# Designing a minibinder for Nocardia glycine cleavage system protein H

The target is glycine cleavage system protein H from Nocardia.

Target sequence: MQVHQLPIDRAYTGKHLWVALAPGEGFADSPLRVGLTAAAVPDRAVAALRLPPIRSIVDAGVACGAVRMADGSEFAIHAPIGGLVTIHNAAALEQPELLAQDPFHAGWLFAVLPAPGSSSDGLLTHTRYLEELRTVTR

Starting binder sequence: MVSYRARQRVYEFLKFLLERMGDIFSPRSLRKYRRILREFERDPEKAWKSLLKAMKEVKRALFEAARR

The predicted pose of the binder on its target:
């Protein structure tokens, strides 16, 4: 697994997802893009992607979709924040390889409008996520 | 003090939500929200409170509709 140049303008989860929320920012009344980190799809071809339906509600930490790898294995997408799914990345659905090729930019998955009363408390900072990656990969 | 860019982001998101998910609203409500968007386009400072209120109303309605 290659751990280089993790974007600093994101929050992270221990299940290798990111949220487009910069350090020190709280949830606003606007959708936040979410995606997978490179650690979620290390050096393997992604074959397909199942996203939660637009207008559905997802709950933080709960499985809401899946990624199927070319070798037939599959893993769940665990929503990094709770809220309303507002838009899918059509490019990623059409070309799932984007998740591995450009996970932090072109390979985003969907956007979530945060639920009322929710917070970013369960998210990891860039620094804490990097520490977790280095601890696991030692 | 809310920055100009932050206000524009809320405006763009409300516009997006109404365009993509506006079918849950009555025509009267849509006219109200679209009028607020136009007021913001003309004078962002003056219309900011109205825009925020509209965004919160739309967000609440969308979550209520999604839970049904």
């Amino acid at each position: 697994m290659q751990v280089h140049q993790l974007p600093i303008d994101r929050a992270y989860t221990g299940k290798h997802l990111w949220v487009a929320l910069a350090p020190g920012e709280g949830f606003a009344d606007s959708p936040l893009r979410v995606g997978l980190t490179a650690a979620a799809v290390p050096d393997r071809a992604v074959a397909a992607l199942r996203l939660p339906p637009i207008r559905s509600i997802v709950d933080a930490g709960v499985a809401c979709g899946a990624v199927r790898m070319a070798d037939g294995s599959e893993f769940a997408i665990h929503a990094p924040i709770g809220g309303l799914v507002t838009i899918h990345n059509a490019a990623a659905l059409e070309q799932p390889e984007l998740l591995a090729q450009d996970p932090f930019h072109a390979g985003w998955l969907f956007a979530v409008l945060p639920a009322p009363g929710s917070s970013s408390d369960g998210l990891l900072t860039h620094t804490r996520y990097l520490e977790e990656l280095r601890t696991v990969t030692r | 003090m809310v920055s100009y860019r932050a206000r524009q982001r809320v405006y763009e998101f409300l516009k997006f939500l109404l365009e993509r998910m506006g079918d849950i609203f009555s025509p009267r409500s849509l006219r109200k929200y679209r009028r607020i968007l136009r007021e913001f386009e003309r004078d962002p400072e003056k219309a900011w409170k109205s825009l925020l209120k509209a965004m919160k109303e739309v967000k609440r309605a969308l979550f209520e509709a999604a839970r049904r």

All structures and outcomes here are computed predictions about the interface, not measurements.

## The contact faces of helices 1 and 3

Round 1 gives the binder lysine in place of Arg20, methionine in place of Lys56 and proline in place of Lys59. In the parent (the best design so far), Arg20 makes a backbone hydrogen bond to target Arg55, and Lys56 grazes target Asp29. Lys59 forms a salt bridge with the target's Asp29, lies against its Leu113 and Pro116, and hydrogen-bonds to its Pro114 backbone. The predicted result is a major setback. No reliable complex emerges, plausibly because proline removes the charge pair and disrupts helix 3.

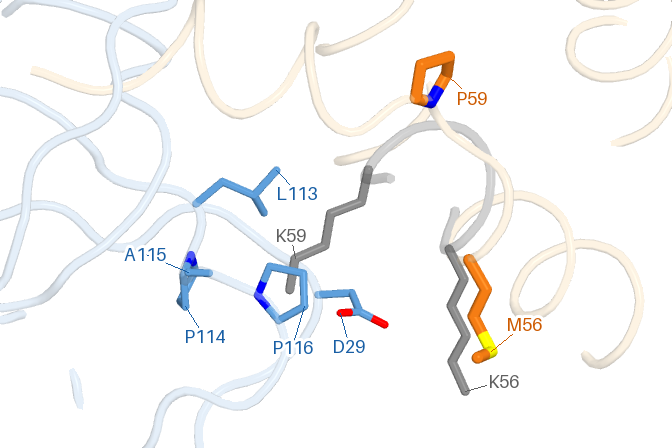
Proline at binder position 59 and methionine at 56, overlaid on the parent's pose near target Asp29, Leu113 and Pro116, with old side chains gray, new ones orange and target residues blue. Dashes in these pictures mark polar contacts in a single prediction; the description keeps to bonds found in a majority of the models.

Round 2 puts methionine in place of Phe13, which rests on target Ser30 and Pro31, and glutamate in place of Arg20. The pair is predicted to weaken binding. Met13 reaches target Pro31 and Ile87, Glu20 keeps the backbone bond, and binder Leu17 settles against target Thr86. These contacts do not explain the loss.

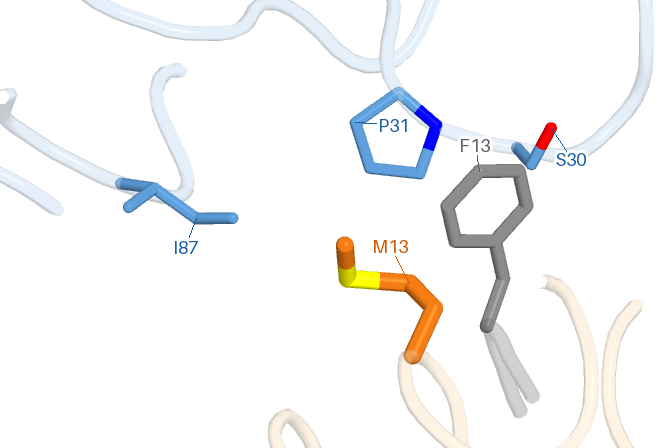
Methionine in place of binder Phe13, with target Ser30, Pro31 and Ile87.

Round 3 tries valine in place of Arg20, the partner of target Arg55, and leucine in place of Phe63. The Phe63 ring in helix 3 covers the target's Ile57, Gly83, Leu84, Leu113, Ala115 and Pro116. Predicted binding falls far below the parent's. The binder has no dependable placement, perhaps because leucine cannot fill so broad a nonpolar patch.

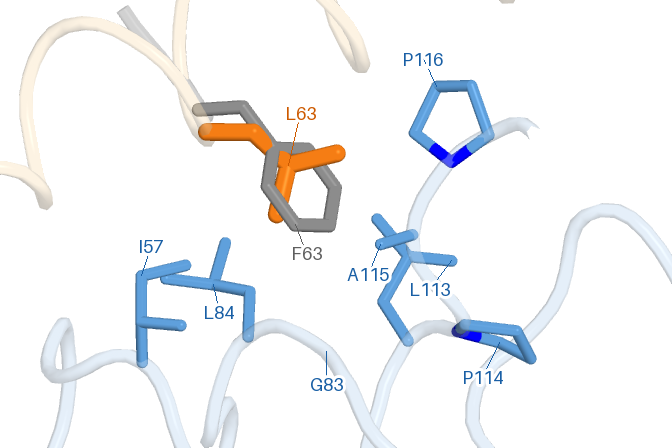
Leucine in place of binder Phe63, with target Ile57, Leu84, Leu113 and Pro116.

Round 4 introduces alanine in place of Ile24, which brushes target Arg55, and phenylalanine in place of Leu62, which sits against target Leu84. The modelled complex is much weaker. Its geometry is uncertain, but a ring may be too bulky beside Leu84.

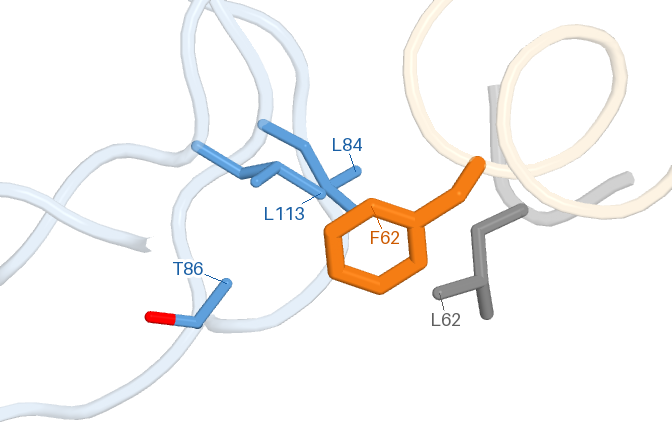
Phenylalanine in place of binder Leu62, overlaid on the parent's pose near target Leu84, Thr86 and Leu113.

Round 5 places tyrosine in place of Leu17, phenylalanine in place of Met21 and glycine in place of Lys46. Leu17 only skims target Thr86, Met21 lies on target Arg55 and Thr86, and Lys46 has no lasting target contact. In the model, the binder becomes far better at binding, and this variant is the new parent.

Tyr17 hydrogen-bonds to the target's Asp29 backbone and meets its Pro31 and Leu113. Phe21 adds target Ile54 to the old contacts, binder Phe16 gains target Thr86, and Gly46 stays clear of the interface. The two new rings probably fill space along helix 1, though their separate contributions are unknown.

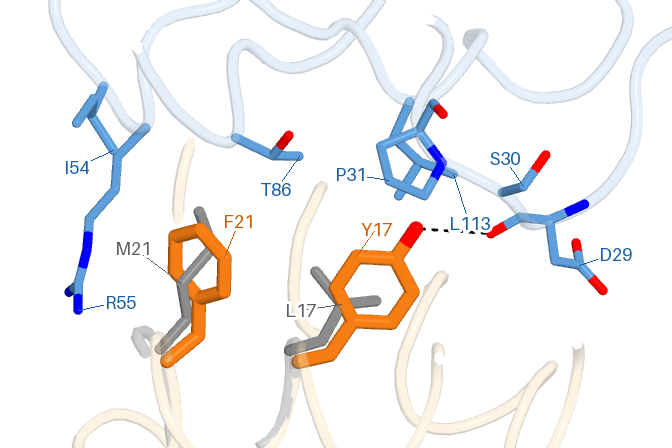
Tyrosine at binder position 17 and phenylalanine at 21, with target Asp29, Pro31, Ile54, Arg55, Thr86 and Leu113.

## Around the target's Asp29 loop and Leu84

Round 6 combines valine in place of Phe13, alanine in place of Ile24 and tyrosine in place of Leu62. The old residues touch the target at Ser30 and Pro31, lightly at Arg55, and at Leu84, respectively. The binder is expected to hold the target far less firmly. No trustworthy pose results, and as in round 4, either the ring at 62 or the shortened residue 24 could be responsible.

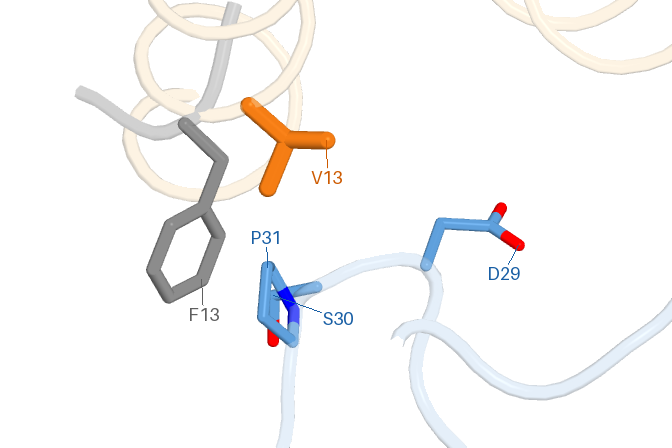
Valine in place of binder Phe13, with target Asp29, Ser30 and Pro31.

Round 7 puts asparagine in place of binder Met55, which leans on target Asp29, and glutamine in place of Lys56, which here has no stable target contact. The prediction is a setback. Both new residues merely graze Asp29, although binder Phe63 gains target Pro114. The shorter, polar asparagine probably covers this loop less well than methionine.

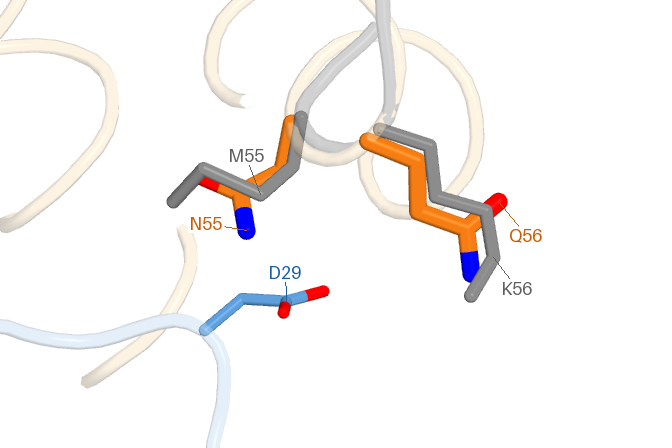
Asparagine at binder position 55 and glutamine at 56, with target Asp29.

Round 8 tests glutamate in place of Asp23, which forms a salt bridge with target Arg55, and tyrosine in place of Leu62, the neighbor of target Leu84. The mutations are predicted to weaken binding greatly. Again the binder cannot be placed with confidence. Ile24 is intact this time, so an aromatic residue at 62 is the feature shared with rounds 4 and 6, which suggests crowding.

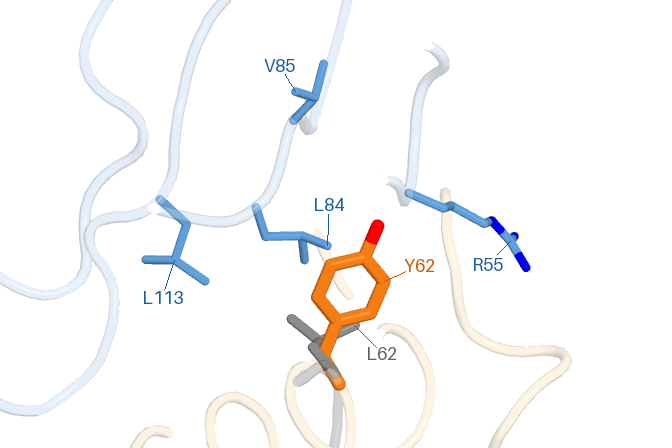
Tyrosine in place of binder Leu62, overlaid on the parent's pose near target Arg55, Leu84, Val85 and Leu113.

## Helix 1 across the target's strands and loop

Round 9 introduces tryptophan in place of Phe21, which contacts target Ile54, Arg55 and Thr86, and proline in place of Asp23, the charge partner of Arg55. Computed binding drops sharply against the parent. Trp21 meets target Arg55 and Leu84 but leaves Ile54 and Thr86. The salt bridge disappears, and binder Phe16 also loses Thr86. An oversized ring and a proline-distorted helix are both plausible causes.

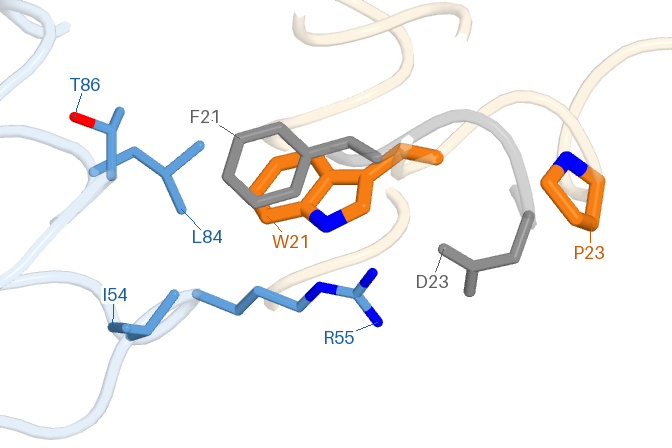
Tryptophan at binder position 21 and proline at 23, with target Ile54, Arg55, Leu84 and Thr86.

Round 10 puts isoleucine in place of Phe21, with its contacts to target Ile54, Arg55 and Thr86, and glutamate in place of Ala66, which sits just beyond helix 3 against target Ile57. The predicted complex is far weaker. No convincing pose is found. Isoleucine may lack the ring's flat reach, and a charge would be poorly accommodated against Ile57.

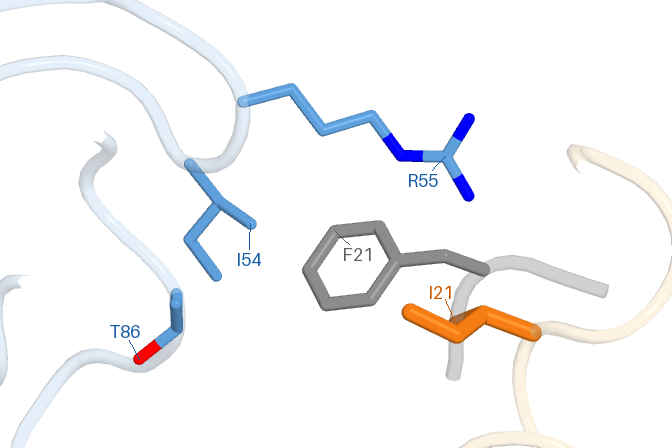
Isoleucine in place of binder Phe21, overlaid on the parent's pose near target Ile54, Arg55 and Thr86.

Round 11 tries glutamate in place of Phe16, which rests on target Thr86 and Ile87, and leucine in place of Tyr17, which bonds to the target's Asp29 backbone and touches its Pro31 and Leu113. The binder appears much worse at binding in the model. Glu16 only brushes target Ile87, and Leu17 only brushes target Pro31 and Thr86. Binder Phe63 gains target Pro114, but that evidently cannot offset two lost rings and a hydrogen bond.

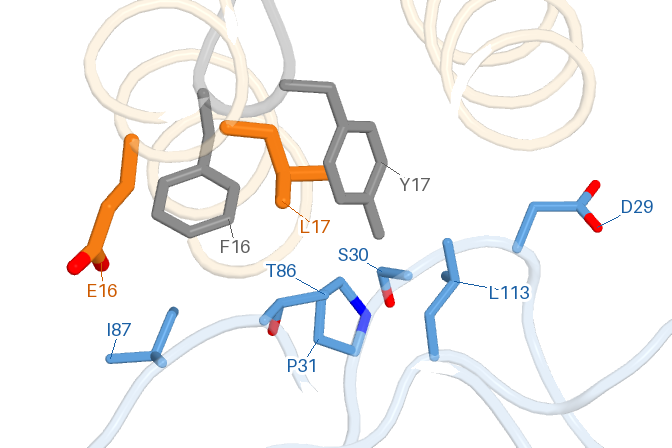
Glutamate at binder position 16 and leucine at 17, with target Asp29, Pro31, Thr86, Ile87 and Leu113.

Round 12 combines tyrosine in place of Phe13, glutamate in place of Arg20 and glutamine in place of Lys59. Phe13 lies on target Ser30 and Pro31. Arg20 bonds to target Arg55 and touches target Ile87, while Lys59 pairs with target Asp29 and touches target Leu113. The modelled grip on the target is less firm.

Tyr13 keeps the old contacts, but Glu20 loses Ile87, and Gln59 trades the salt bridge for a bond to the Asp29 backbone. Binder Tyr17 loses its own bond there and its Leu113 contact, and binder Phe16 leaves target Thr86. Removing the charge pair may unsettle this shared site.

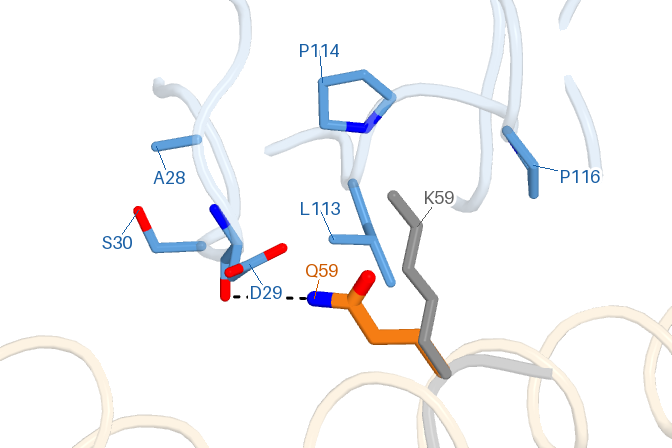
Glutamine in place of binder Lys59, with target Asp29, Leu113, Pro114 and Pro116.

Round 13 places phenylalanine in place of Tyr17, whose contacts include the bond to the target's Asp29 backbone, and valine in place of Ala66, next to target Ile57. This is a large predicted setback. Phe17 touches target Pro31, Thr86 and Leu113 but has no hydroxyl to make the bond. Val66 spreads onto target Arg55 and Leu84, and binder Phe63 gains target Pro114, while binder Phe16 and Phe21 lose target Thr86 and Ile54, respectively. The missing hydroxyl, the added bulk at 66, or both may shift helix 1.

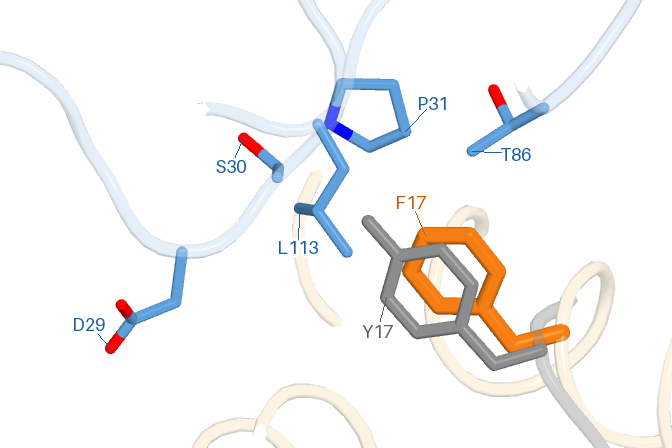
Phenylalanine in place of binder Tyr17, with target Asp29, Pro31, Thr86 and Leu113.

## The binder's tail and the face of helix 1

Round 14 puts leucine in place of Phe13, which lies on target Ser30 and Pro31, and phenylalanine in place of Arg67, a tail residue that here just skims target Ile57. The pair is predicted to strengthen binding, and both mutations pass into the new parent.

Leu13 contacts target Asp29 and Ser30, while binder Phe16 loses target Thr86. Phe67 lies against target Arg55 and Ser56, and its backbone hydrogen-bonds to the backbones of target Arg55 and Ile57. The ring may hold the tail where it can pair with this strand, although the gain cannot be assigned to either mutation alone.

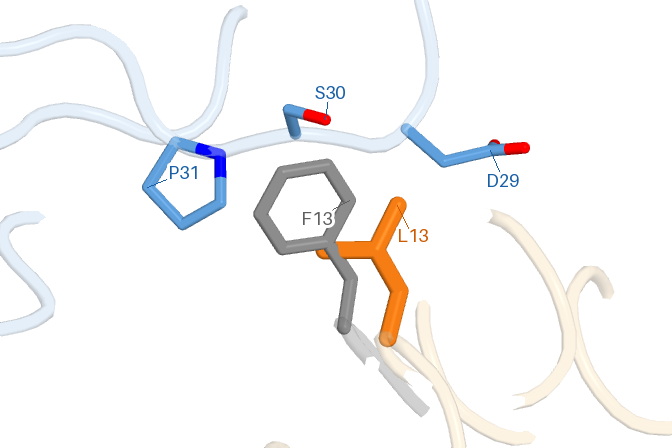
Leucine in place of binder Phe13, with target Asp29, Ser30 and Pro31.

Round 15 tests valine in place of Lys59, which pairs with target Asp29 and touches target Leu113, and aspartate in place of Phe67, which lies along the target's Arg55 to Ile57 strand. Predicted binding is far below the parent's. Neither new residue keeps a steady hold on the target, the binder shifts, and its Leu13 and Met55 leave Asp29. Two separate anchors seem to have been released at once.

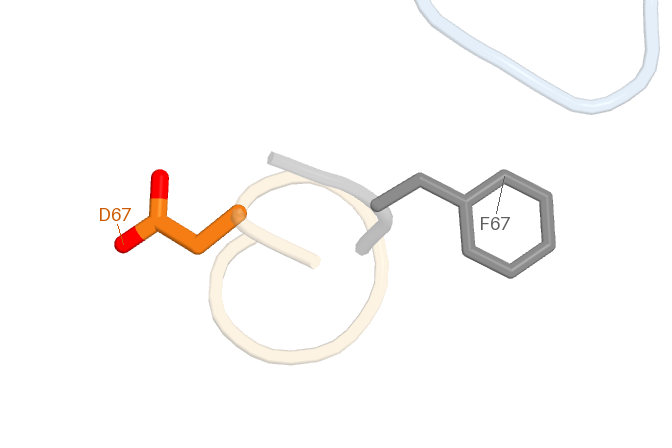
Aspartate in place of binder Phe67, with the parent laid onto the variant's pose.

Round 16 introduces leucine in place of Phe16, now only grazing target Pro31, and leucine in place of Phe21, which rests on target Arg55 and Thr86. The computed complex is much weaker. It has no reliable pose, consistent with helix 1 needing flat aromatic surfaces here.

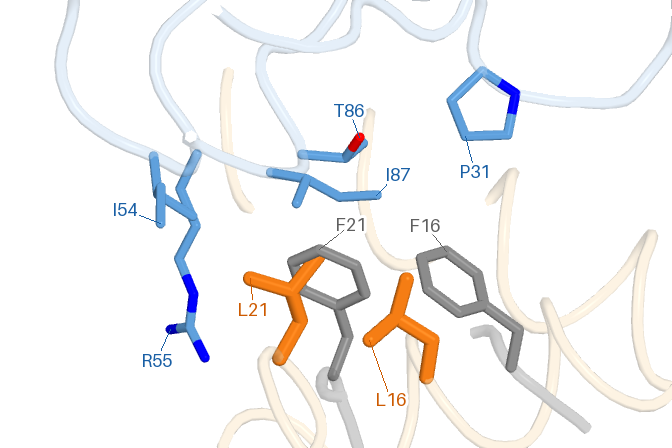
Leucines at binder positions 16 and 21, with target Pro31, Ile54, Arg55, Thr86 and Ile87.

Round 17 puts alanine in place of Leu13, which touches target Asp29 and Ser30, and alanine in place of Ile36, a helix 2 residue without lasting target contact. The model has the binder holding the target more firmly, and both mutations are kept.

Ala13 still touches Asp29, and Ala36 remains away from the target. Binder Phe16 now packs against target Pro31, Thr86 and Ile87, while binder Lys59 loses its packing on Asp29 but keeps the salt bridge. A small residue at 13 may let Phe16 settle, though an indirect effect of Ala36 is possible.

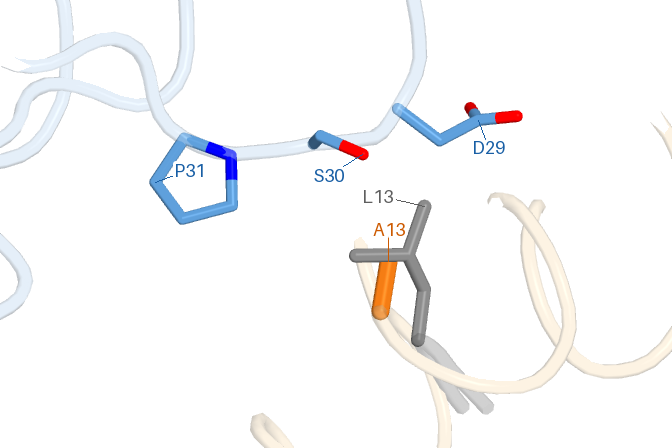
Alanine in place of binder Leu13, with target Asp29, Ser30 and Pro31.

## The complete interface

The round 17 design is the best overall, with a confidently modelled interface and far better predicted binding than the start. It carries Ala13, Tyr17, Phe21, Ala36, Gly46 and Phe67.

Final binder sequence: MVSYRARQRVYEALKFYLERFGDIFSPRSLRKYRRALREFERDPEGAWKSLLKAMKEVKRALFEAAFR

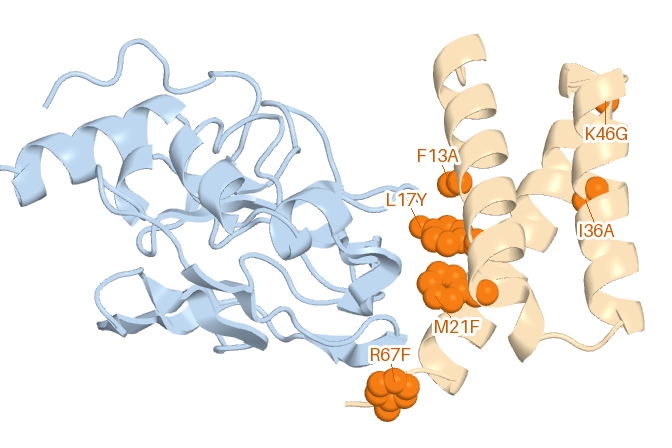
The final complex, with the target pale blue, the binder pale orange and side chains that differ from the start as orange spheres.

## What this target wants from a binder

Because every round changes several residues, preferences at single positions are inferences. On binder helix 1, the predictions favor three rings: Phe16 over target Pro31, Thr86 and Ile87, Tyr17 bonding to the target's Asp29 backbone, and Phe21 against target Ile54, Arg55 and Thr86. Position 13 can be as small as alanine, and Asp23 supplies a negative charge for target Arg55.

On binder helix 3, they favor Met55 and a positively charged Lys59 beside target Asp29, leucine at 62 against target Leu84, and Phe63 across the nonpolar patch around target Ile57, Leu84 and Leu113. In the tail, they favor a small Ala66 and a Phe67 whose backbone pairs with the target strand. Binder Arg68 completes the modelled interface, touching target Ile57 and forming a salt bridge with target Asp59.

The predictions argue against prolines in the contact helices, rings at binder position 62, added bulk or charge at 66, and any of the tested replacements for Arg20, Lys59 or the five interface rings of the final binder.